Researcher: Two chains to start from.
Target, a sulfotransferase from Carya illinoinensis, possibly one domain of it: MSTLDPPFSDHLQEDELTPDQYGDFISSLPTAGFLSQYCGVWFPTRVMQGVLSLKKHFQAHETDILMMTPPKVGTTWLKAILFAIVNRKHHLDLQKHQLLTNNPHILVPYLDLHLYNKKEVPDLTSFPSPRLFSAHLP
Binder, an 82-residue minibinder, the first parent: DILEDLEEAFRDFAEEFGLGLEPTPPDLDSPAILRRALDLFGDGNAIVVIVRPPDPDDDKDLLIYLFGSSDGETRVFSFRLR

Structure prediction before any mutation:
Amino acid sequence: MSTLDPPFSDHLQEDELTPDQYGDFISSLPTAGFLSQYCGVWFPTRVMQGVLSLKKHFQAHETDILMMTPPKVGTTWLKAILFAIVNRKHHLDLQKHQLLTNNPHILVPYLDLHLYNKKEVPDLTSFPSPRLFSAHLP
Amino acid sequence: DILEDLEEAFRDFAEEFGLGLEPTPPDLDSPAILRRALDLFGDGNAIVVIVRPPDPDDDKDLLIYLFGSSDGETRVFSFRLR
């Protein structure tokens, strides 16, 4: 019998976990189809690893720009638009080259699906300001 | 002011590509969206929320909300981009 918490929390307490330990906690969440419920909000289950890690470890800079979109809504085009808009005052020929040669998901990476969706906390120190990120809308 | 720079940039983008940009009333039906953004970024950051209209027949349009603080005031710009 655990004496740490009430019986309803004898699995795992989220605050004590590191990213490599999230699997059982995520499996314990209520689900409906491809969604998991966390803190009263429904997220795609495949981003839950990243949602948990970024909530605890992400430290925003004042110049950061966050794009939020619902899942599975043409986000590739939207990321290209955001990148072009934010960088419109920089070398226009270079900007167009970057858009033609890079996947927009690289230029405006997901915090939840990609950067933090790992068993380790990512190192973001190489990102130039302003940092452009995206995340899924609940 | 990064929020005004973003609005100007969206306007310039729309003009360059022949798209319509129409201001809309700020009508956020999703206070959870704002809370999630504020939980991650705080009051001082620029937050761009880009959504499609709920009607799939309007999938060419984008509803865009820009949130941010400017000179100590929280501002919201909202517009439709076509």
Where on the target does the binder sit?

Modeller: On a largely greasy patch. A target helix offers Trp77, Leu78, Ile81 and Ile85, with Arg88 near its end. Beside it runs a target strand, Ile65 to Thr69, whose backbone can pair with a strand of the binder. Around these lie Phe43, Leu54 and a loop from Phe58 to Asp64 that carries two acids, Glu62 and Asp64. The binder lays its helix 1 along the target helix, its strand 2 beside the target strand, and its helix 2 near Phe43, Leu54 and Phe58. All of this is computed, not measured: a structure prediction model supplies the poses, and its view of each variant's interface supplies the verdicts on binding.

Researcher: Take Leu40 to Met, on the binder's helix 2. Would that mutation hurt how the binder sticks to the target?

Modeller: No, it should help, by the prediction, and the variant becomes the parent. Leu40 sits against the target's Leu54; Met40 reaches Phe43 as well. A longer, flexible, greasy side chain plausibly suits this greasy corner. The whole binder also moves, though: Phe41 gains Leu54 and Met68, while Val48 loses its backbone hydrogen bonds to the target's Leu66 and Met68. The gain can't be pinned on the new side chain's own contacts alone.

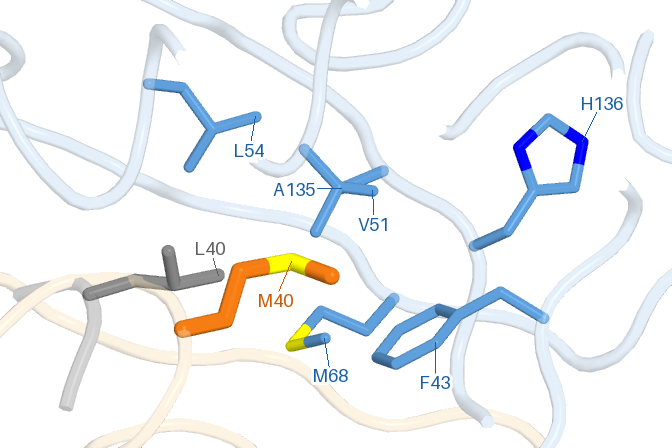
Leu40 to Met on the binder, old side chain gray and new one orange, near the target's Phe43, Leu54 and Met68 in blue, with the old binder laid onto the new pose. These views use one predicted model apiece and draw its polar contacts as dashes; the discussion ignores those that don't recur across predictions.

Researcher: Same position, now Met40 to Thr. Tighter, looser, or the same binding?

Modeller: The same, as predicted, so the parent stays. Thr40 is shorter and more polar, and only grazes Phe43, Leu54, Lys55 and Pro138 on the target. Losing Met40's firmer contacts costs nothing visible, which suggests this spot is forgiving. Elsewhere, the binder's Leu81 picks up Trp77.

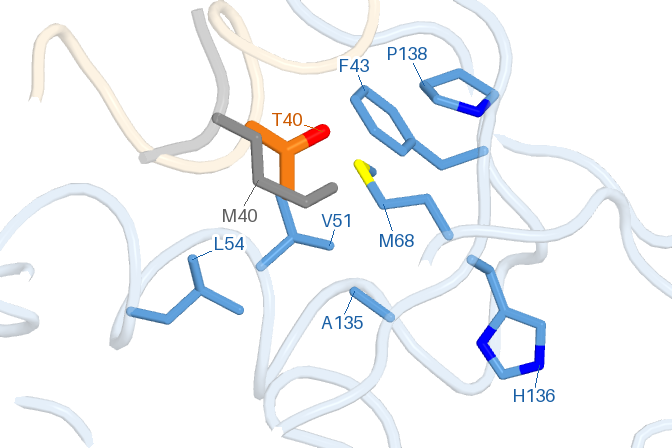
Met40 to Thr on the binder, near the target's Phe43, Leu54 and Pro138.

Researcher: Next, three mutations together: Phe13 to Ile on helix 1, Asp39 to Leu on helix 2, and Pro53 to Asn in a loop. Does the set improve affinity for the target?

Modeller: No, predicted affinity drops, and by a lot. The parent stays. In it, Phe13 rests on the target's Ile81 and Ile85, Pro53 sits against Val73, and Asp39 lies only loosely near Lys55. The variant has no trustworthy placement on the target, so its new contacts can't be read. Swapping an aromatic ring for the smaller Ile may weaken the hold on the target helix, but the three mutations aren't separated.

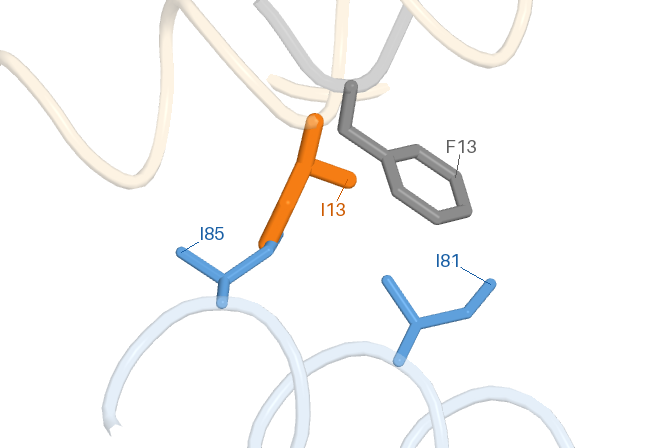
Phe13 to Ile on the binder, near the target's Ile81 and Ile85, with the variant laid onto the earlier design's pose.

Researcher: Asn45 to Asp, in the loop before strand 2. Would it hurt the binding?

Modeller: No, likely no real effect, on the prediction, and the parent is unchanged. Asn45 lies against the target's Glu62, and Asp45 stays there. That puts two negative charges close together, which one would expect to be unfavorable, yet no penalty shows. Perhaps the charges are exposed enough to water to tolerate each other.

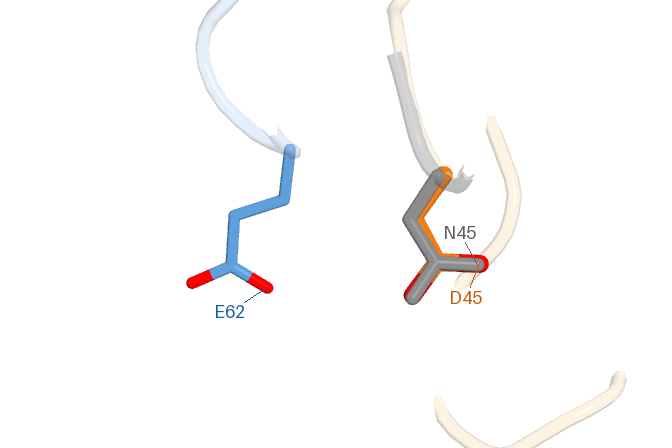
Asn45 to Asp on the binder, beside the target's Glu62.

Researcher: Ile47 to Trp, on strand 2. Your verdict?

Modeller: Looser, by the prediction, so the parent stays. The backbone at 47 keeps its hydrogen bonds to the target's Asp64 and Leu66, but Ile47's side chain contact with Ile65 is gone. Neighboring Ala46 also loses Asp64 and Leu66. Trp is probably too bulky for the space Ile fills.

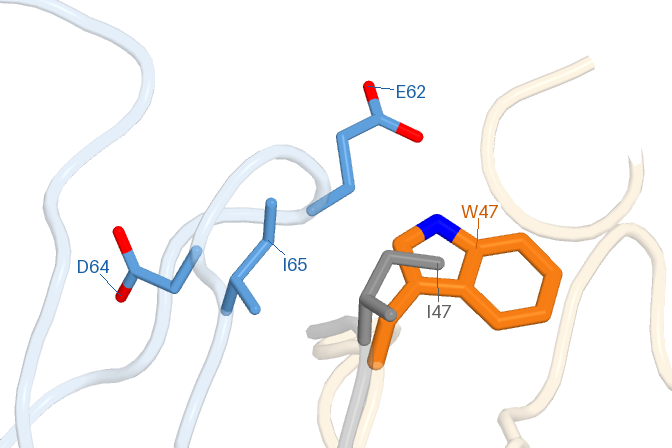
Ile47 to Trp on the binder, near the target's Glu62, Asp64 and Ile65.

Researcher: Another set of three: Arg36 to Ile on helix 2, Val51 to Phe on strand 2, and Leu62 to Phe on strand 3. Is affinity improved?

Modeller: No, predicted affinity is steady, and the parent stays. Arg36's side chain gives up a hydrogen bond to the backbone of the target's Pro138, and Ile36 touches Val41 instead. Phe51 keeps its backbone bond to Met68 and the contact with Leu78, adding Met67 and Thr69. Phe62 keeps Trp77 and adds Leu78. The extra greasy contact may offset the lost hydrogen bond, but the set can't show which change does what.

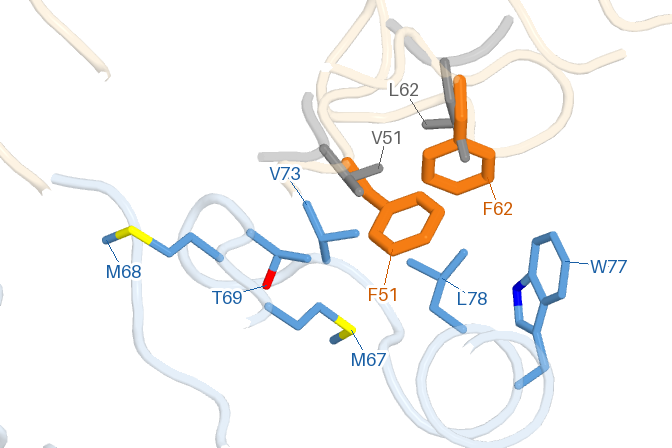
Val51 to Phe and Leu62 to Phe on the binder, near the target's Met67, Thr69, Trp77 and Leu78.

Researcher: Ala46 to Tyr, in the loop leading into strand 2. Would it hurt?

Modeller: No, it should help, as modelled, and this variant is the new parent. Ala46 makes small contacts with the target's Asp64 and Leu66. Tyr46 keeps both and extends to Ala60. A larger aromatic side chain that still carries a polar group plausibly suits a spot where greasy and charged residues meet.

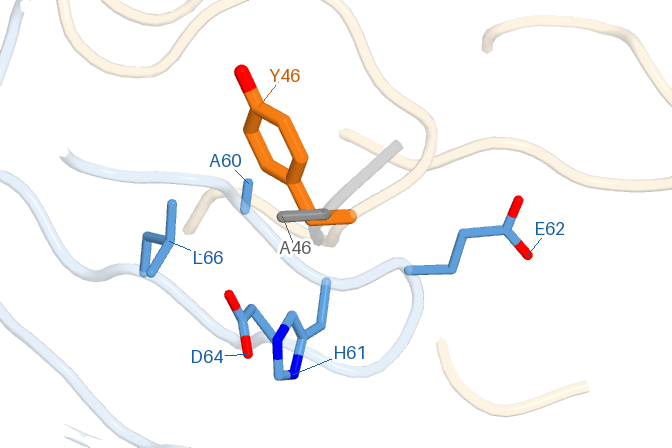
Ala46 to Tyr on the binder, near the target's Ala60, Asp64 and Leu66.

Researcher: Now Ile2 to Leu at the start of helix 1, Pro53 to Leu in its loop, and Leu62 to Phe on strand 3, all at once. Tighter, looser, or the same?

Modeller: Tighter, on the prediction, and the variant becomes the parent. Ile2 has no lasting contact with the target, whereas Leu2 rests on Thr63. Leu53 holds Val73 as Pro53 did, and Phe62 stays on Trp77 and Leu78 as Leu62 did. An aromatic ring is a natural partner for Trp77, but the gain belongs to the set, not to any one member.

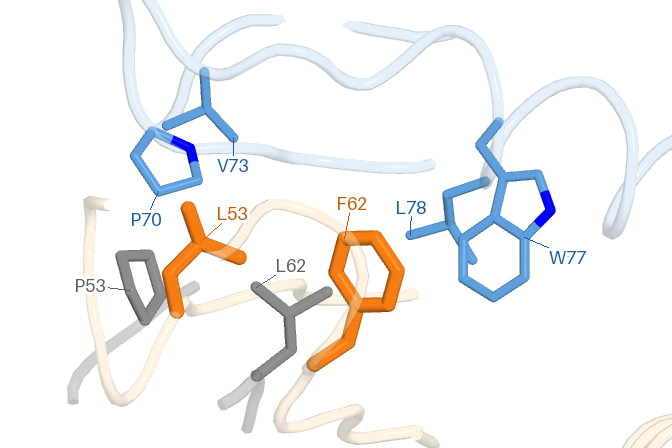
Leu62 to Phe and Pro53 to Leu on the binder, near the target's Val73, Trp77 and Leu78.

Researcher: Back to the loop before strand 2, with Asn45 to Pro. Does it improve affinity?

Modeller: No, predicted affinity drops, and the parent stays. Pro45 still touches the target's Glu62, just as Asn45 does, so the contacts don't explain the loss. Proline's rigid ring may restrict the loop in a way Asn does not.

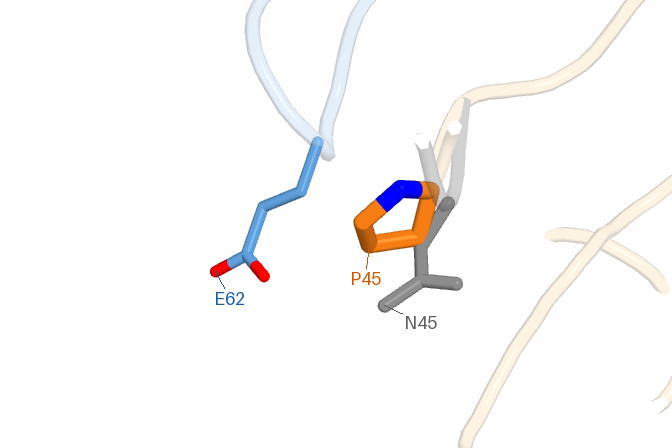
Asn45 to Pro on the binder, beside the target's Glu62.

Researcher: Leu6 to Gly and Ala9 to Val on helix 1, with Phe41 to Leu on helix 2. Would this set hurt?

Modeller: Yes, it's predicted to hurt badly, so the parent stays. Phe41 touches six target residues: Leu54, Phe58, Leu66, Met68, Leu111 and Ala135. Leu41 keeps only Leu66. Gly6 loses Leu6's light touches on the target helix, while Val9 keeps Ile85 and adds Arg88. The smaller side chain at 41 probably leaves a greasy pocket poorly filled, though Gly in a helix could also do harm.

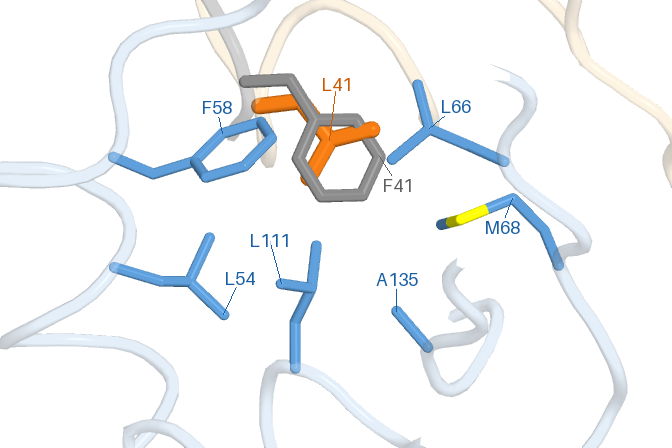
Phe41 to Leu on the binder, near the target's Leu54, Phe58, Leu66, Met68, Leu111 and Ala135.

Researcher: Tyr46 to Trp, Val49 to Met and Val51 to Asp, running from the loop into strand 2. Verdict?

Modeller: Much looser, as predicted, and the parent is kept. Trp46 gains contacts, adding the target's Glu62 and Ile65 to Tyr46's three. Met49 loses Val49's backbone hydrogen bonds to Leu66 and Met68. Asp51 gives up its backbone bond to Met68 and all of Val51's contacts with Met67, Thr69 and Leu78. A charge in that greasy stretch is a likely culprit, though the mutations come together.

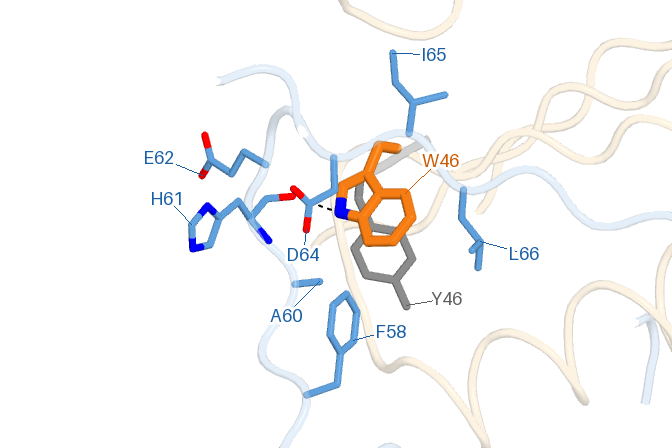
Tyr46 to Trp on the binder, near the target's Ala60, Glu62, Asp64 and Ile65.

Researcher: Val51 to Tyr by itself, then. Is affinity any better?

Modeller: No, predicted affinity drops, though less severely, and the parent stays. Tyr51 keeps the backbone bond to the target's Met68 and the contacts with Met67 and Leu78, but loses Thr69. Its polar hydroxyl may sit poorly among greasy neighbors. Nearby, Ala9 lets go of Ile85 and Val49 of Met67.

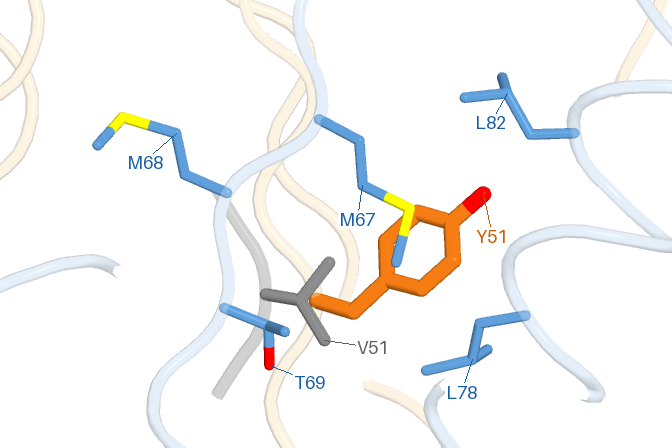
Val51 to Tyr on the binder, near the target's Met67, Met68, Thr69 and Leu78.

Researcher: Leu19 to Asp and Lys60 to Glu in loops, plus Ile47 to Lys on strand 2. Would these hurt?

Modeller: Yes, predicted to hurt severely, and the parent stays. Leu19 and Lys60 both rest on the target's Trp77; Asp19 and Glu60 do not. Lys47 loses Ile47's backbone bonds to Asp64 and Leu66 and its contact with Ile65. The binder also changes position. Charges replacing greasy side chains at 19 and 47 plausibly undo the fit, but the shares can't be divided.

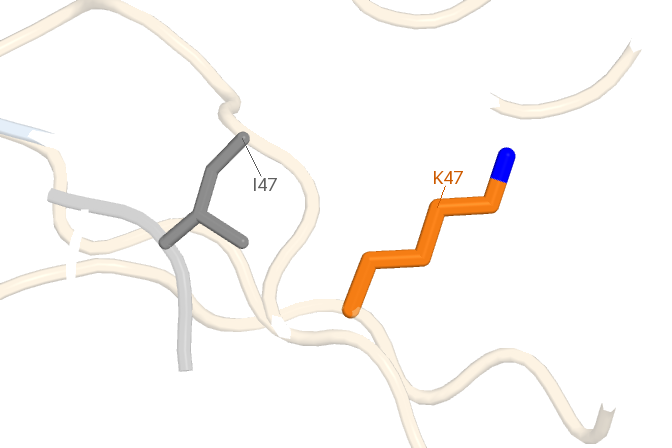
Ile47 to Lys on the binder, with the old binder laid onto the new pose; no target residue is close enough to be drawn.

Researcher: Glu8 to Phe, on helix 1. Tighter, looser, or the same?

Modeller: The same, by the prediction, so no change of parent. Neither Glu8 nor Phe8 holds a lasting contact with the target, which fits the flat result.

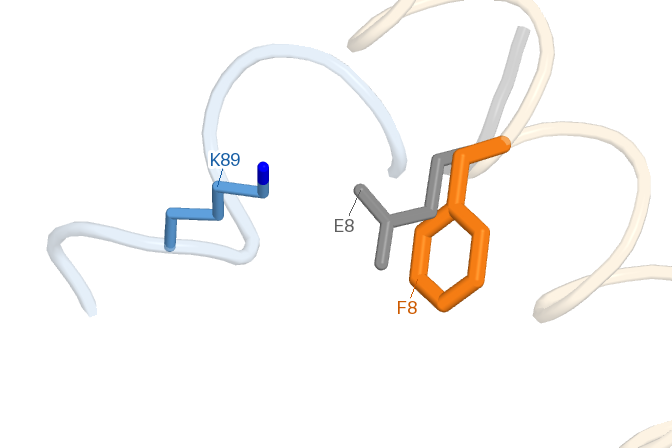
Glu8 to Phe on the binder, with the target's Lys89 nearby.

Researcher: Asn45 to Arg, Val49 to Tyr and Leu53 to Met together. Does affinity improve?

Modeller: No, predicted affinity falls sharply, and the parent stays. Arg45 does form a salt bridge with the target's Glu62. Tyr49 keeps its backbone bonds to Leu66 and Met68 and adds Leu82, while Met53 touches Val73 only lightly. The listed contacts don't account for so large a loss; a bulky Tyr in place of Val may strain the strand.

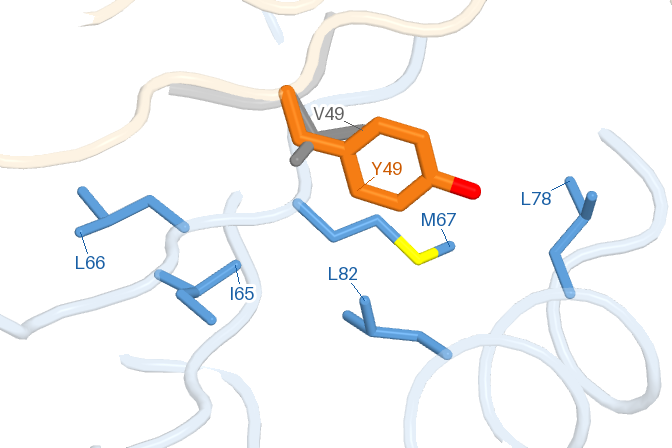
Val49 to Tyr on the binder, near the target's Leu66, Met67 and Leu82.

Researcher: And Ala9 to Val, Tyr46 to Lys and Phe62 to Ile?

Modeller: Expect this set to hurt, and heavily; the parent stays. Lys46 trades Tyr46's contacts with the target's Ala60, Asp64 and Leu66 for a backbone hydrogen bond to Glu62. Ile62 keeps Trp77 but loses Leu78, and Val9 again adds Arg88. Losing two aromatic rings is a plausible cause, without saying which matters more.

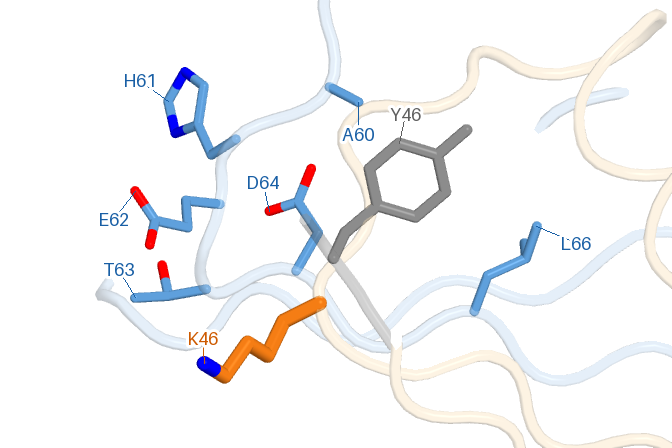
Tyr46 to Lys on the binder, near the target's Ala60, Glu62, Asp64 and Leu66.

Researcher: Which design stands as the best overall?

Modeller: The variant that brought in Leu2, Leu53 and Phe62, on top of Met40 and Tyr46. It is predicted to bind far better than the starting design.
Best design: DLLEDLEEAFRDFAEEFGLGLEPTPPDLDSPAILRRALDMFGDGNYIVVIVRLPDPDDDKDFLIYLFGSSDGETRVFSFRLR

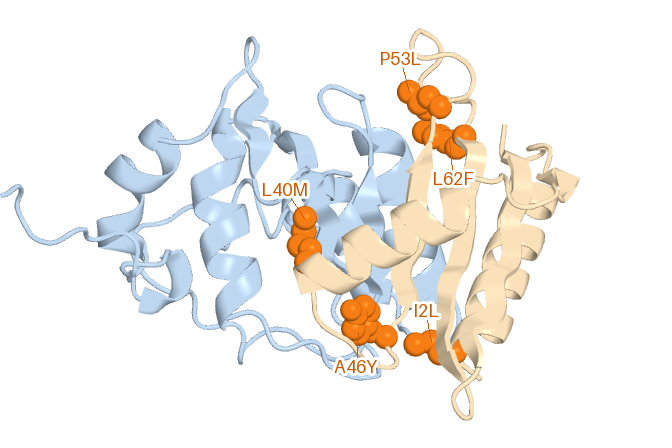
The whole complex, target pale blue and binder pale orange, with the side chains that differ from the start as orange spheres.

Researcher: So what does this target want from a binder?

Modeller: The predictions favor a greasy, well-shaped surface around a paired strand. On strand 2, keep Ile47 against the target's Ile65: Trp there is predicted to loosen binding, and Lys fares badly within a set. Keep Val51 too, since Tyr alone is worse, Asp sits in a far worse set, and Phe is merely neutral in company. Val49 looks best left small, though Met and Tyr were only seen in sets.

At 46, Tyr beats Ala outright; Trp and Lys appear only in failing sets. Phe41 fills the pocket around Leu54, Phe58 and Leu111, and Phe13 covers Ile81 and Ile85, so large aromatics look wise at both, with the same caution about sets. Near Trp77, Leu19 and Phe62 offer suitable greasy contact.

Researcher: And where is there freedom, or danger?

Modeller: Position 40 accepts Met or Thr equally, and position 8 seems indifferent. At 45, Asn and Asp are equivalent but Pro is predicted to hurt, and Arg's salt bridge doesn't rescue its set. Avoid placing charge on the greasy strand face, and don't take an added contact as proof of tighter binding.